Substitutions in a nanobody designed against a roundworm Vps8 homolog

The target is the vacuolar protein sorting-associated protein 8 homolog from Ascaridoidea, identified by orthology to a human protein.

Target sequence, possibly a single domain: MGCNKVHSETSRVSEYLQNLILEGNLNQFEASVVRIPIDRQDIHYVMTTCRANRLHDGIIYVYNKALSDYLSPLEEMFENLSGFVDGEVLSDCEIAQGNKLLLYLQCCLAGRAYPFGSLPDDLVDKIPLQTYRCLI

Starting nanobody (VHH), 119 residues: QVQLQESGGGLVQAGGSLRLSCAASGSISSIHEMGWYRQAPGKLRELVAAINKYLNTKYADSVKGRFTISRDNAKNTVYLQMNSLKAEDTAVYYCNAIEITTGGLSEYWGQGTQVTVSS

In silico complex, binder last:
Amino acid sequence: MGCNKVHSETSRVSEYLQNLILEGNLNQFEASVVRIPIDRQDIHYVMTTCRANRLHDGIIYVYNKALSDYLSPLEEMFENLSGFVDGEVLSDCEIAQGNKLLLYLQCCLAGRAYPFGSLPDDLVDKIPLQTYRCLI
Amino acid sequence: QVQLQESGGGLVQAGGSLRLSCAASGSISSIHEMGWYRQAPGKLRELVAAINKYLNTKYADSVKGRFTISRDNAKNTVYLQMNSLKAEDTAVYYCNAIEITTGGLSEYWGQGTQVTVSS
């Protein structure tokens, strides 16, 4: 009788998150995503929704926590910035994206979690090296 | 889209070893992570091990030090080397793949392969 217990909790979390989207409350959706344990979330729905709504912290959270992938978010943020045209005034949104990239990069190089906290012990030394290699 | 074919399951004595294989085929360029889950009768499916495209791995606590996941990029195949097998490792083992695109994230599952550990 407990075989669907994890599934049931995931369904309730998914309903809550879906309702936030229906209400147009993107800020609370992203704040909830990064605070709810990843094993209680429907990562297909979460990633798809975060990409559609440009919710970068949500995207980072899924990569880092579900997939142990710290480099794909970095590559995506670099690709977004490389599209900026030289000499043009950056919008507030573009400046915020650049600041997020710098903070994320600092965390990866330092062997720390984004935006704060510790990486798992087996990754503390690996992620800085992998990040450095990504930059060159 | 992505098709996963497991092999290598079977019956083994406690303390023995098995090596599972999972070959991916189809539209595999967007595969981000591959791994293994297992499900014993009457229990929930649980993660065993996973490896991503950067070769970072994760393991369930119950298998750390005994199981090793690896990836052969040339064959688009992942392996699970299972050593020091115990009766509690008896389960159907499923290969899993996660595809990530600009449109989102999709999961794919194999048909499963039975691993039985006898005492």

Residues are numbered sequentially along each chain, not by an antibody scheme. All structures and changes in binding described here come from prediction, not measurement.

The site is largely helical, with a short loop at target S68 and D69. In the starting design, binder H32 and E33 of CDR1 and I98 and I100 of CDR3 gather around target L67. From CDR2, N52 and K58 hydrogen-bond to the target backbone between A66 and S68, Y54 lies against target D69 and L71, and N56 reaches target L123 and Q130. Binder L105, in CDR3, rests on target I43, H44 and M47. This design is the first lead, and each new design is made from the current lead and compared with it.

Design 1. H to N at position 32 and Y to N at position 54 together rank worse than the start. Binder H32 had lain against target Y63, L67 and D69, hydrogen-bonding to D69, while Y54 had added hydrogen bonds with target S72 and E75 to its packing. The variant cannot be placed reliably on the target. Replacing two rings with small amides may sacrifice contact surface, but the two effects cannot be separated. The starting design remains the lead.

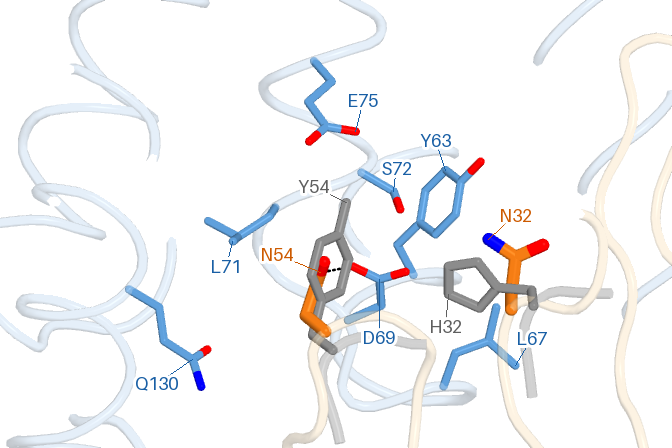
H to N at position 32 and Y to N at position 54, with old side chains gray, new ones orange, and target residues, including Y63, L67, D69 and E75, blue. Each close-up shows one of several predicted models, with close polar atoms joined by dashes; the text goes by what most predictions agree on, which may be fewer bonds.

Design 2. With T to R at position 102, the nanobody is predicted to bind more tightly. Threonine only grazed target R51, whereas the longer arginine forms a salt bridge with target E79. A positive charge probably suits this acidic part of the surface. R102 is carried forward.

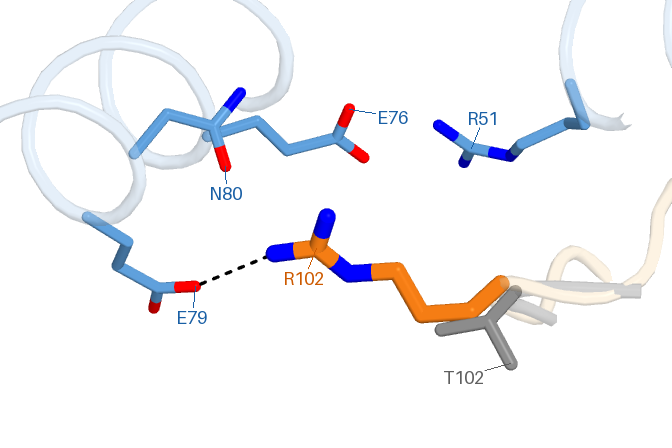
T to R at position 102, with target R51, E76, E79 and N80.

Design 3. G to T at position 103 is favored by the calculation. Glycine made marginal contact with target T48, and threonine only brushes T48 and R51, so the contacts do not explain the gain. One possibility is that a branched residue restricts the flexibility of CDR3. T103 joins R102 in the current lead.

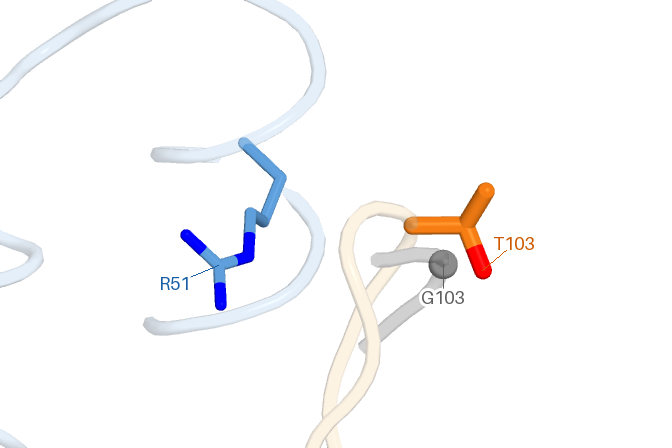
G to T at position 103, with target R51.

Design 4. E to R at position 107 ranks about the same as the current lead. Glutamate had no persistent partner on the target, and arginine only just reaches target I43. Even a charge reversal seems to matter little at this edge of the interface. The substitution is not kept.

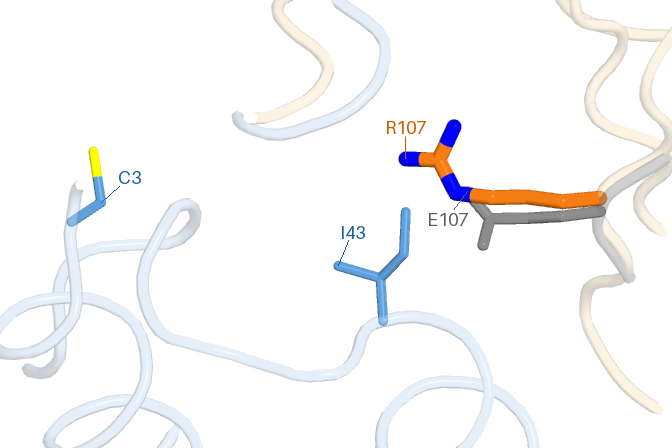
E to R at position 107, with target C3 and I43.

Design 5. R to K at position 102 leaves predicted binding essentially unchanged. In the current lead, arginine pairs with target E79 and hydrogen-bonds to N80, but also sits near the positive target R51. Lysine touches R51 and E79 only lightly. The tie suggests that positive charge in this region matters more than the exact bonds arginine makes. R102 stays.

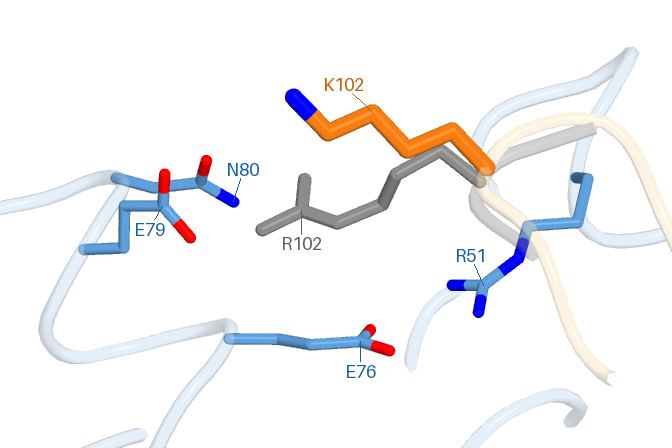
R to K at position 102, with target R51, E76, E79 and N80.

Design 6. Y to K at position 54 makes the nanobody far less likely to bind, by the model. Tyrosine had rested on target D69 and L71 and hydrogen-bonded to S72 and E75; with lysine, no dependable binding arrangement emerges. Although the nearby acidic residues might seem to invite a positive charge, a flexible chain apparently cannot replace the broad ring. Y54 is retained.

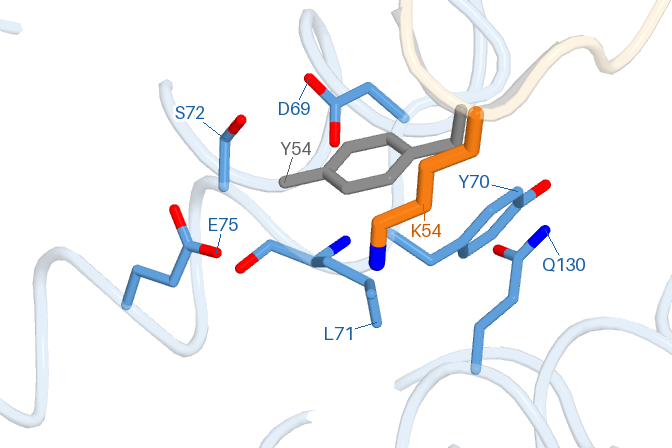
Y to K at position 54, with the variant laid onto the earlier design's pose beside target D69, L71, S72 and E75.

Design 7. Combining H to N at position 32 with G to T at position 104 is expected to give a much stronger binder. Like the histidine, N32 contacts target L67, and it makes a hydrogen bond to D69 that H32 lacked in the preceding lead. Where glycine skimmed target M47, T48 and R51, T104 sits against T48 and hydrogen-bonds to it, a role suited to its methyl and hydroxyl groups. Elsewhere, binder R102 gains a salt bridge with target E76, and Y54 loses its bond to target S72. The new polar contacts plausibly contribute, but neither substitution can be credited alone. Both are carried forward.

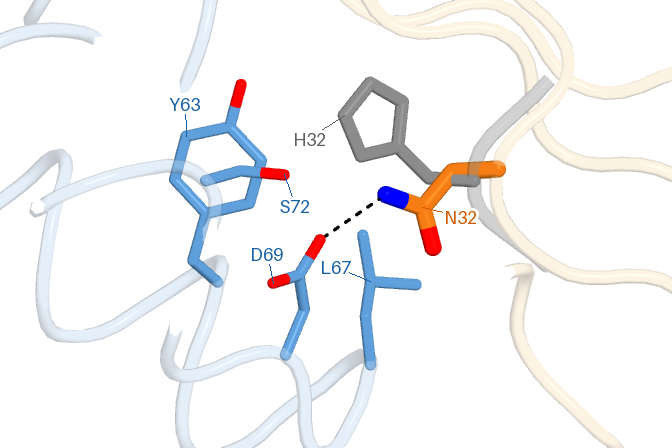
H to N at position 32, with target Y63, L67, D69 and S72.

Design 8. I to Y at position 100 with T to H at position 104 is strongly disfavored by the calculation. Tyrosine keeps isoleucine's contacts with target Y63 and L67 and adds a hydrogen bond to D69, but leaves M47. Histidine loses threonine's hold on target T48 and finds no stable replacement. The nanobody shifts: the R102 backbone gains a bond to target R51, but N32 loses its interactions with target L67 and D69, and Y54 its bond to target E75. The larger rings may not fit the earlier arrangement, though either could be responsible. Neither is kept.

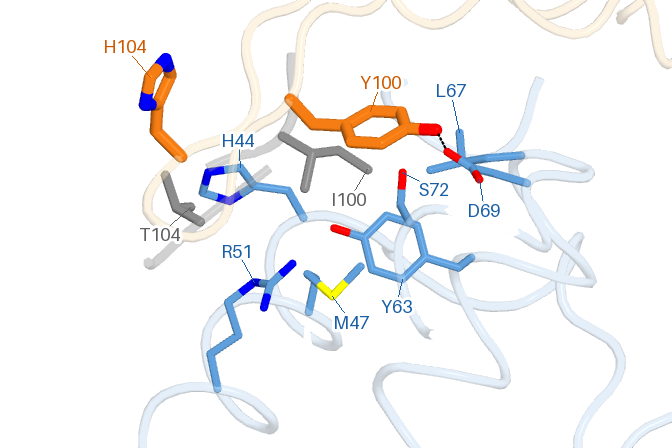
I to Y at position 100 and T to H at position 104, with target residues including M47, R51, Y63, L67 and D69.

Design 9. N to L at position 56 and I to M at position 98 together rank far worse. Leucine still meets target L123 and adds K126, but its side chain cannot make asparagine's hydrogen bonds to target Q130 and the S68 backbone. Methionine contacts target L67, as isoleucine did. Binder N32 and N52 both lose interactions with L67, while R102 trades its close charge pairing with target R51 for a backbone hydrogen bond. Disruption of the CDR2 hydrogen bonds is a reasonable explanation, although M98 may share the blame. The current lead is unchanged.

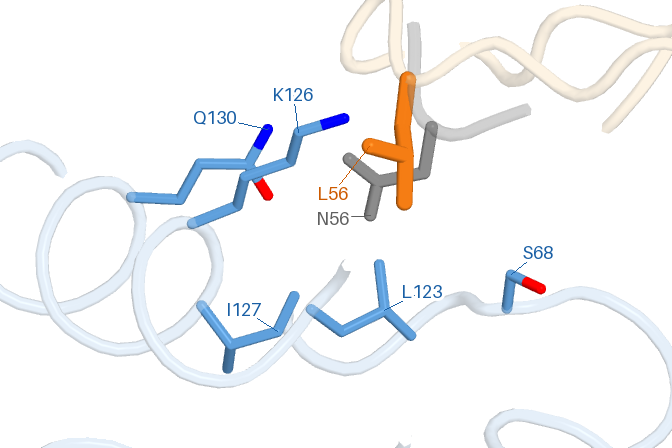
N to L at position 56, with target S68, L123, K126, I127 and Q130.

Design 10. After L to K at position 105, the nanobody is predicted to bind far more weakly. Leucine had nestled against target I43, H44 and M47, with its backbone hydrogen-bonded to H44. The variant has no trustworthy placement, probably because burying a charge against this largely nonpolar patch is costly. L105 stays.

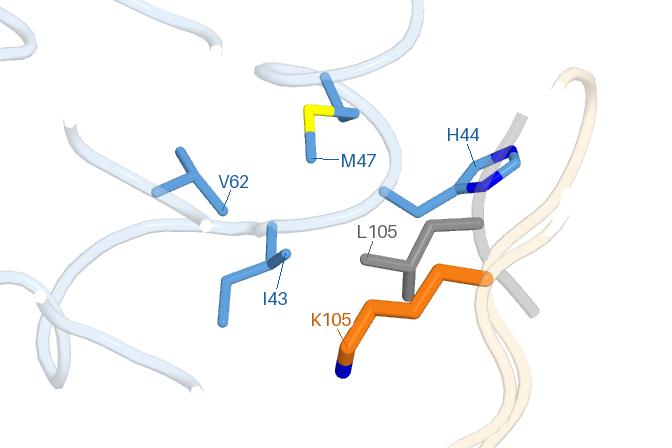
L to K at position 105, with target I43, H44, M47 and V62.

Design 11. Y to W at position 54 with I to Y at position 98 ranks roughly level with the current lead. Tryptophan covers target D69, L71 and E75. In place of tyrosine's bond to E75, it hydrogen-bonds to D69 and S72 and, through its backbone, to Q130. Binder Y98 keeps contact with target L67 and adds I43, while I100 loses target M47. Both larger residues appear to be tolerated, at least together, but the added contacts bring no net advantage. Neither is adopted.

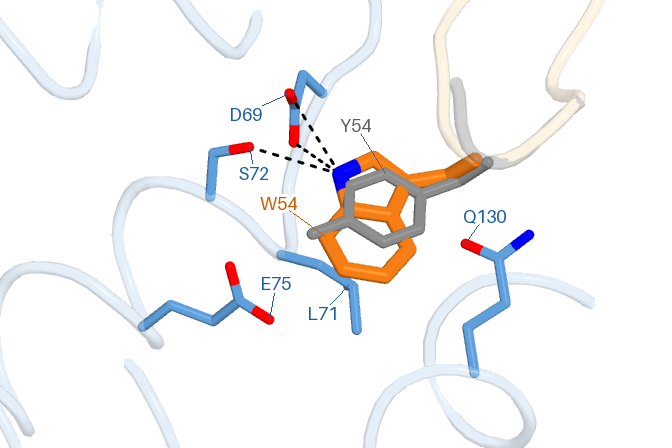
Y to W at position 54, with target D69, L71, S72, E75 and Q130.

Design 12. T to R at position 57 is neither favored nor disfavored by the calculation. Threonine had slight contact with target D122, and arginine lies near the like charge of target K126. Any repulsion seems small, perhaps because this peripheral position is open to solvent. T57 is retained.

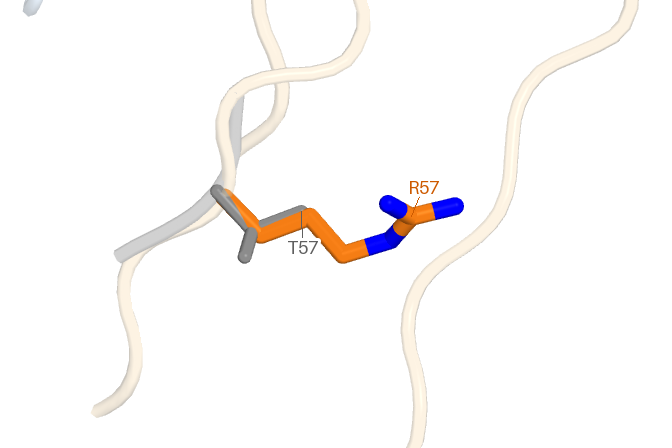
T to R at position 57, with no target residue close enough to be drawn.

Design 13. N to D at position 52 is expected to give a much weaker binder. Asparagine had hydrogen-bonded to the backbone of target L67 and S68, and no convincing complex is found for the variant. Aspartate has nearly the same shape, but its side chain cannot donate a hydrogen bond and would bring negative charge near backbone carbonyls and target D69. Either effect could explain the loss. N52 stays.

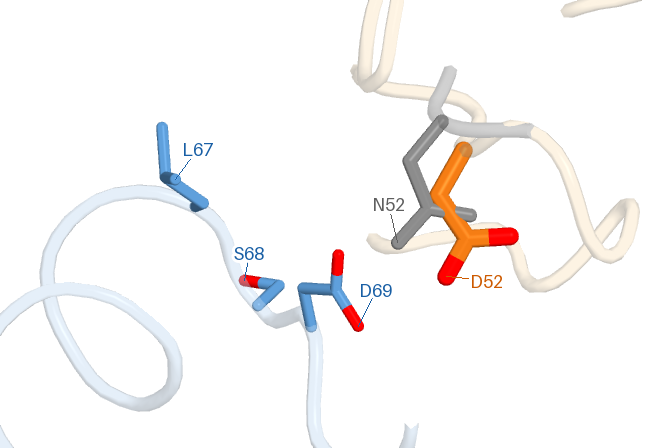
N to D at position 52, with target L67, S68 and D69.

Design 14. With I to Q at position 100 and R to W at position 102, the design is far less likely to bind, by the model. Isoleucine had covered target M47, Y63 and L67, while arginine had formed salt bridges with target E76 and E79 and a hydrogen bond to N80. The variant's position is too uncertain to assign new contacts. Adding polarity at a hydrophobic patch and removing a complementary charge could each be harmful. Both substitutions are discarded.

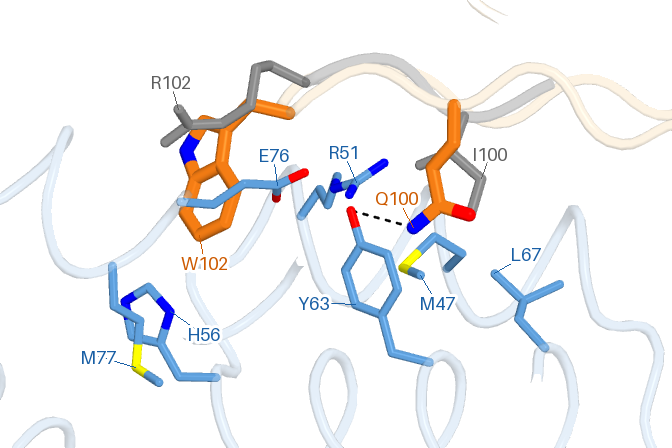
I to Q at position 100 and R to W at position 102, with target residues including M47, R51, Y63, L67 and E76.

Design 15. E to R at position 33 is predicted to bind about as well as the current lead. Both side chains lie against target L67. Arginine gains a hydrogen bond to the backbone of target A66 as binder K58 loses its own, so one donor may simply replace another. E33 is kept.

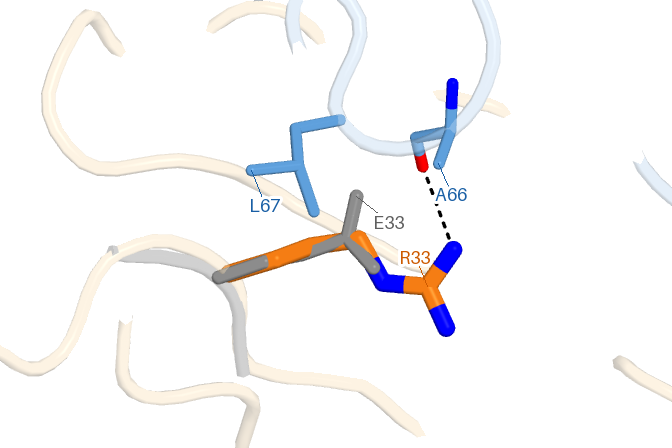
E to R at position 33, with target A66 and L67.

The best design overall is design 7, which ranks far better than the start and has a confidently predicted interface. It carries H to N at position 32, T to R at position 102, and G to T at positions 103 and 104.

Final sequence: QVQLQESGGGLVQAGGSLRLSCAASGSISSINEMGWYRQAPGKLRELVAAINKYLNTKYADSVKGRFTISRDNAKNTVYLQMNSLKAEDTAVYYCNAIEITRTTLSEYWGQGTQVTVSS

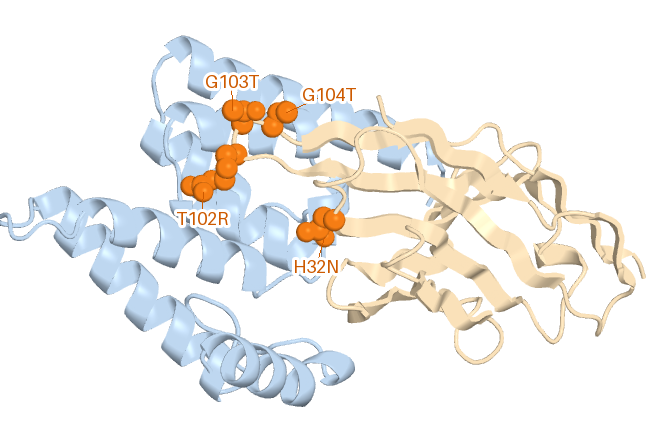
The whole final complex, with the target pale blue, the binder pale orange, and side chains that differ from the start as orange spheres.

For this target, the predictions favor nonpolar packing bordered by well-matched polar groups. Binder I98, I100 and L105 cover the surface formed by target I43, M47, Y63 and L67. CDR2 fares best with a neutral hydrogen-bond donor at 52, an aromatic ring at 54 and probably an amide at 56. A positive residue at 102, R or K, suits the region of target E76 and E79. N32 and T104, bonding to target D69 and T48, are favored as a pair, and T103 helps for reasons that remain unclear. Binder positions 33, 57 and 107 accept arginine without benefit.

The calculations argue most clearly against aspartate at 52 and lysine at 54 or 105. They also disfavor N32 with N54, Y100 with H104, L56 with M98, and Q100 with W102, although these verdicts apply to the pairs and not to each member alone.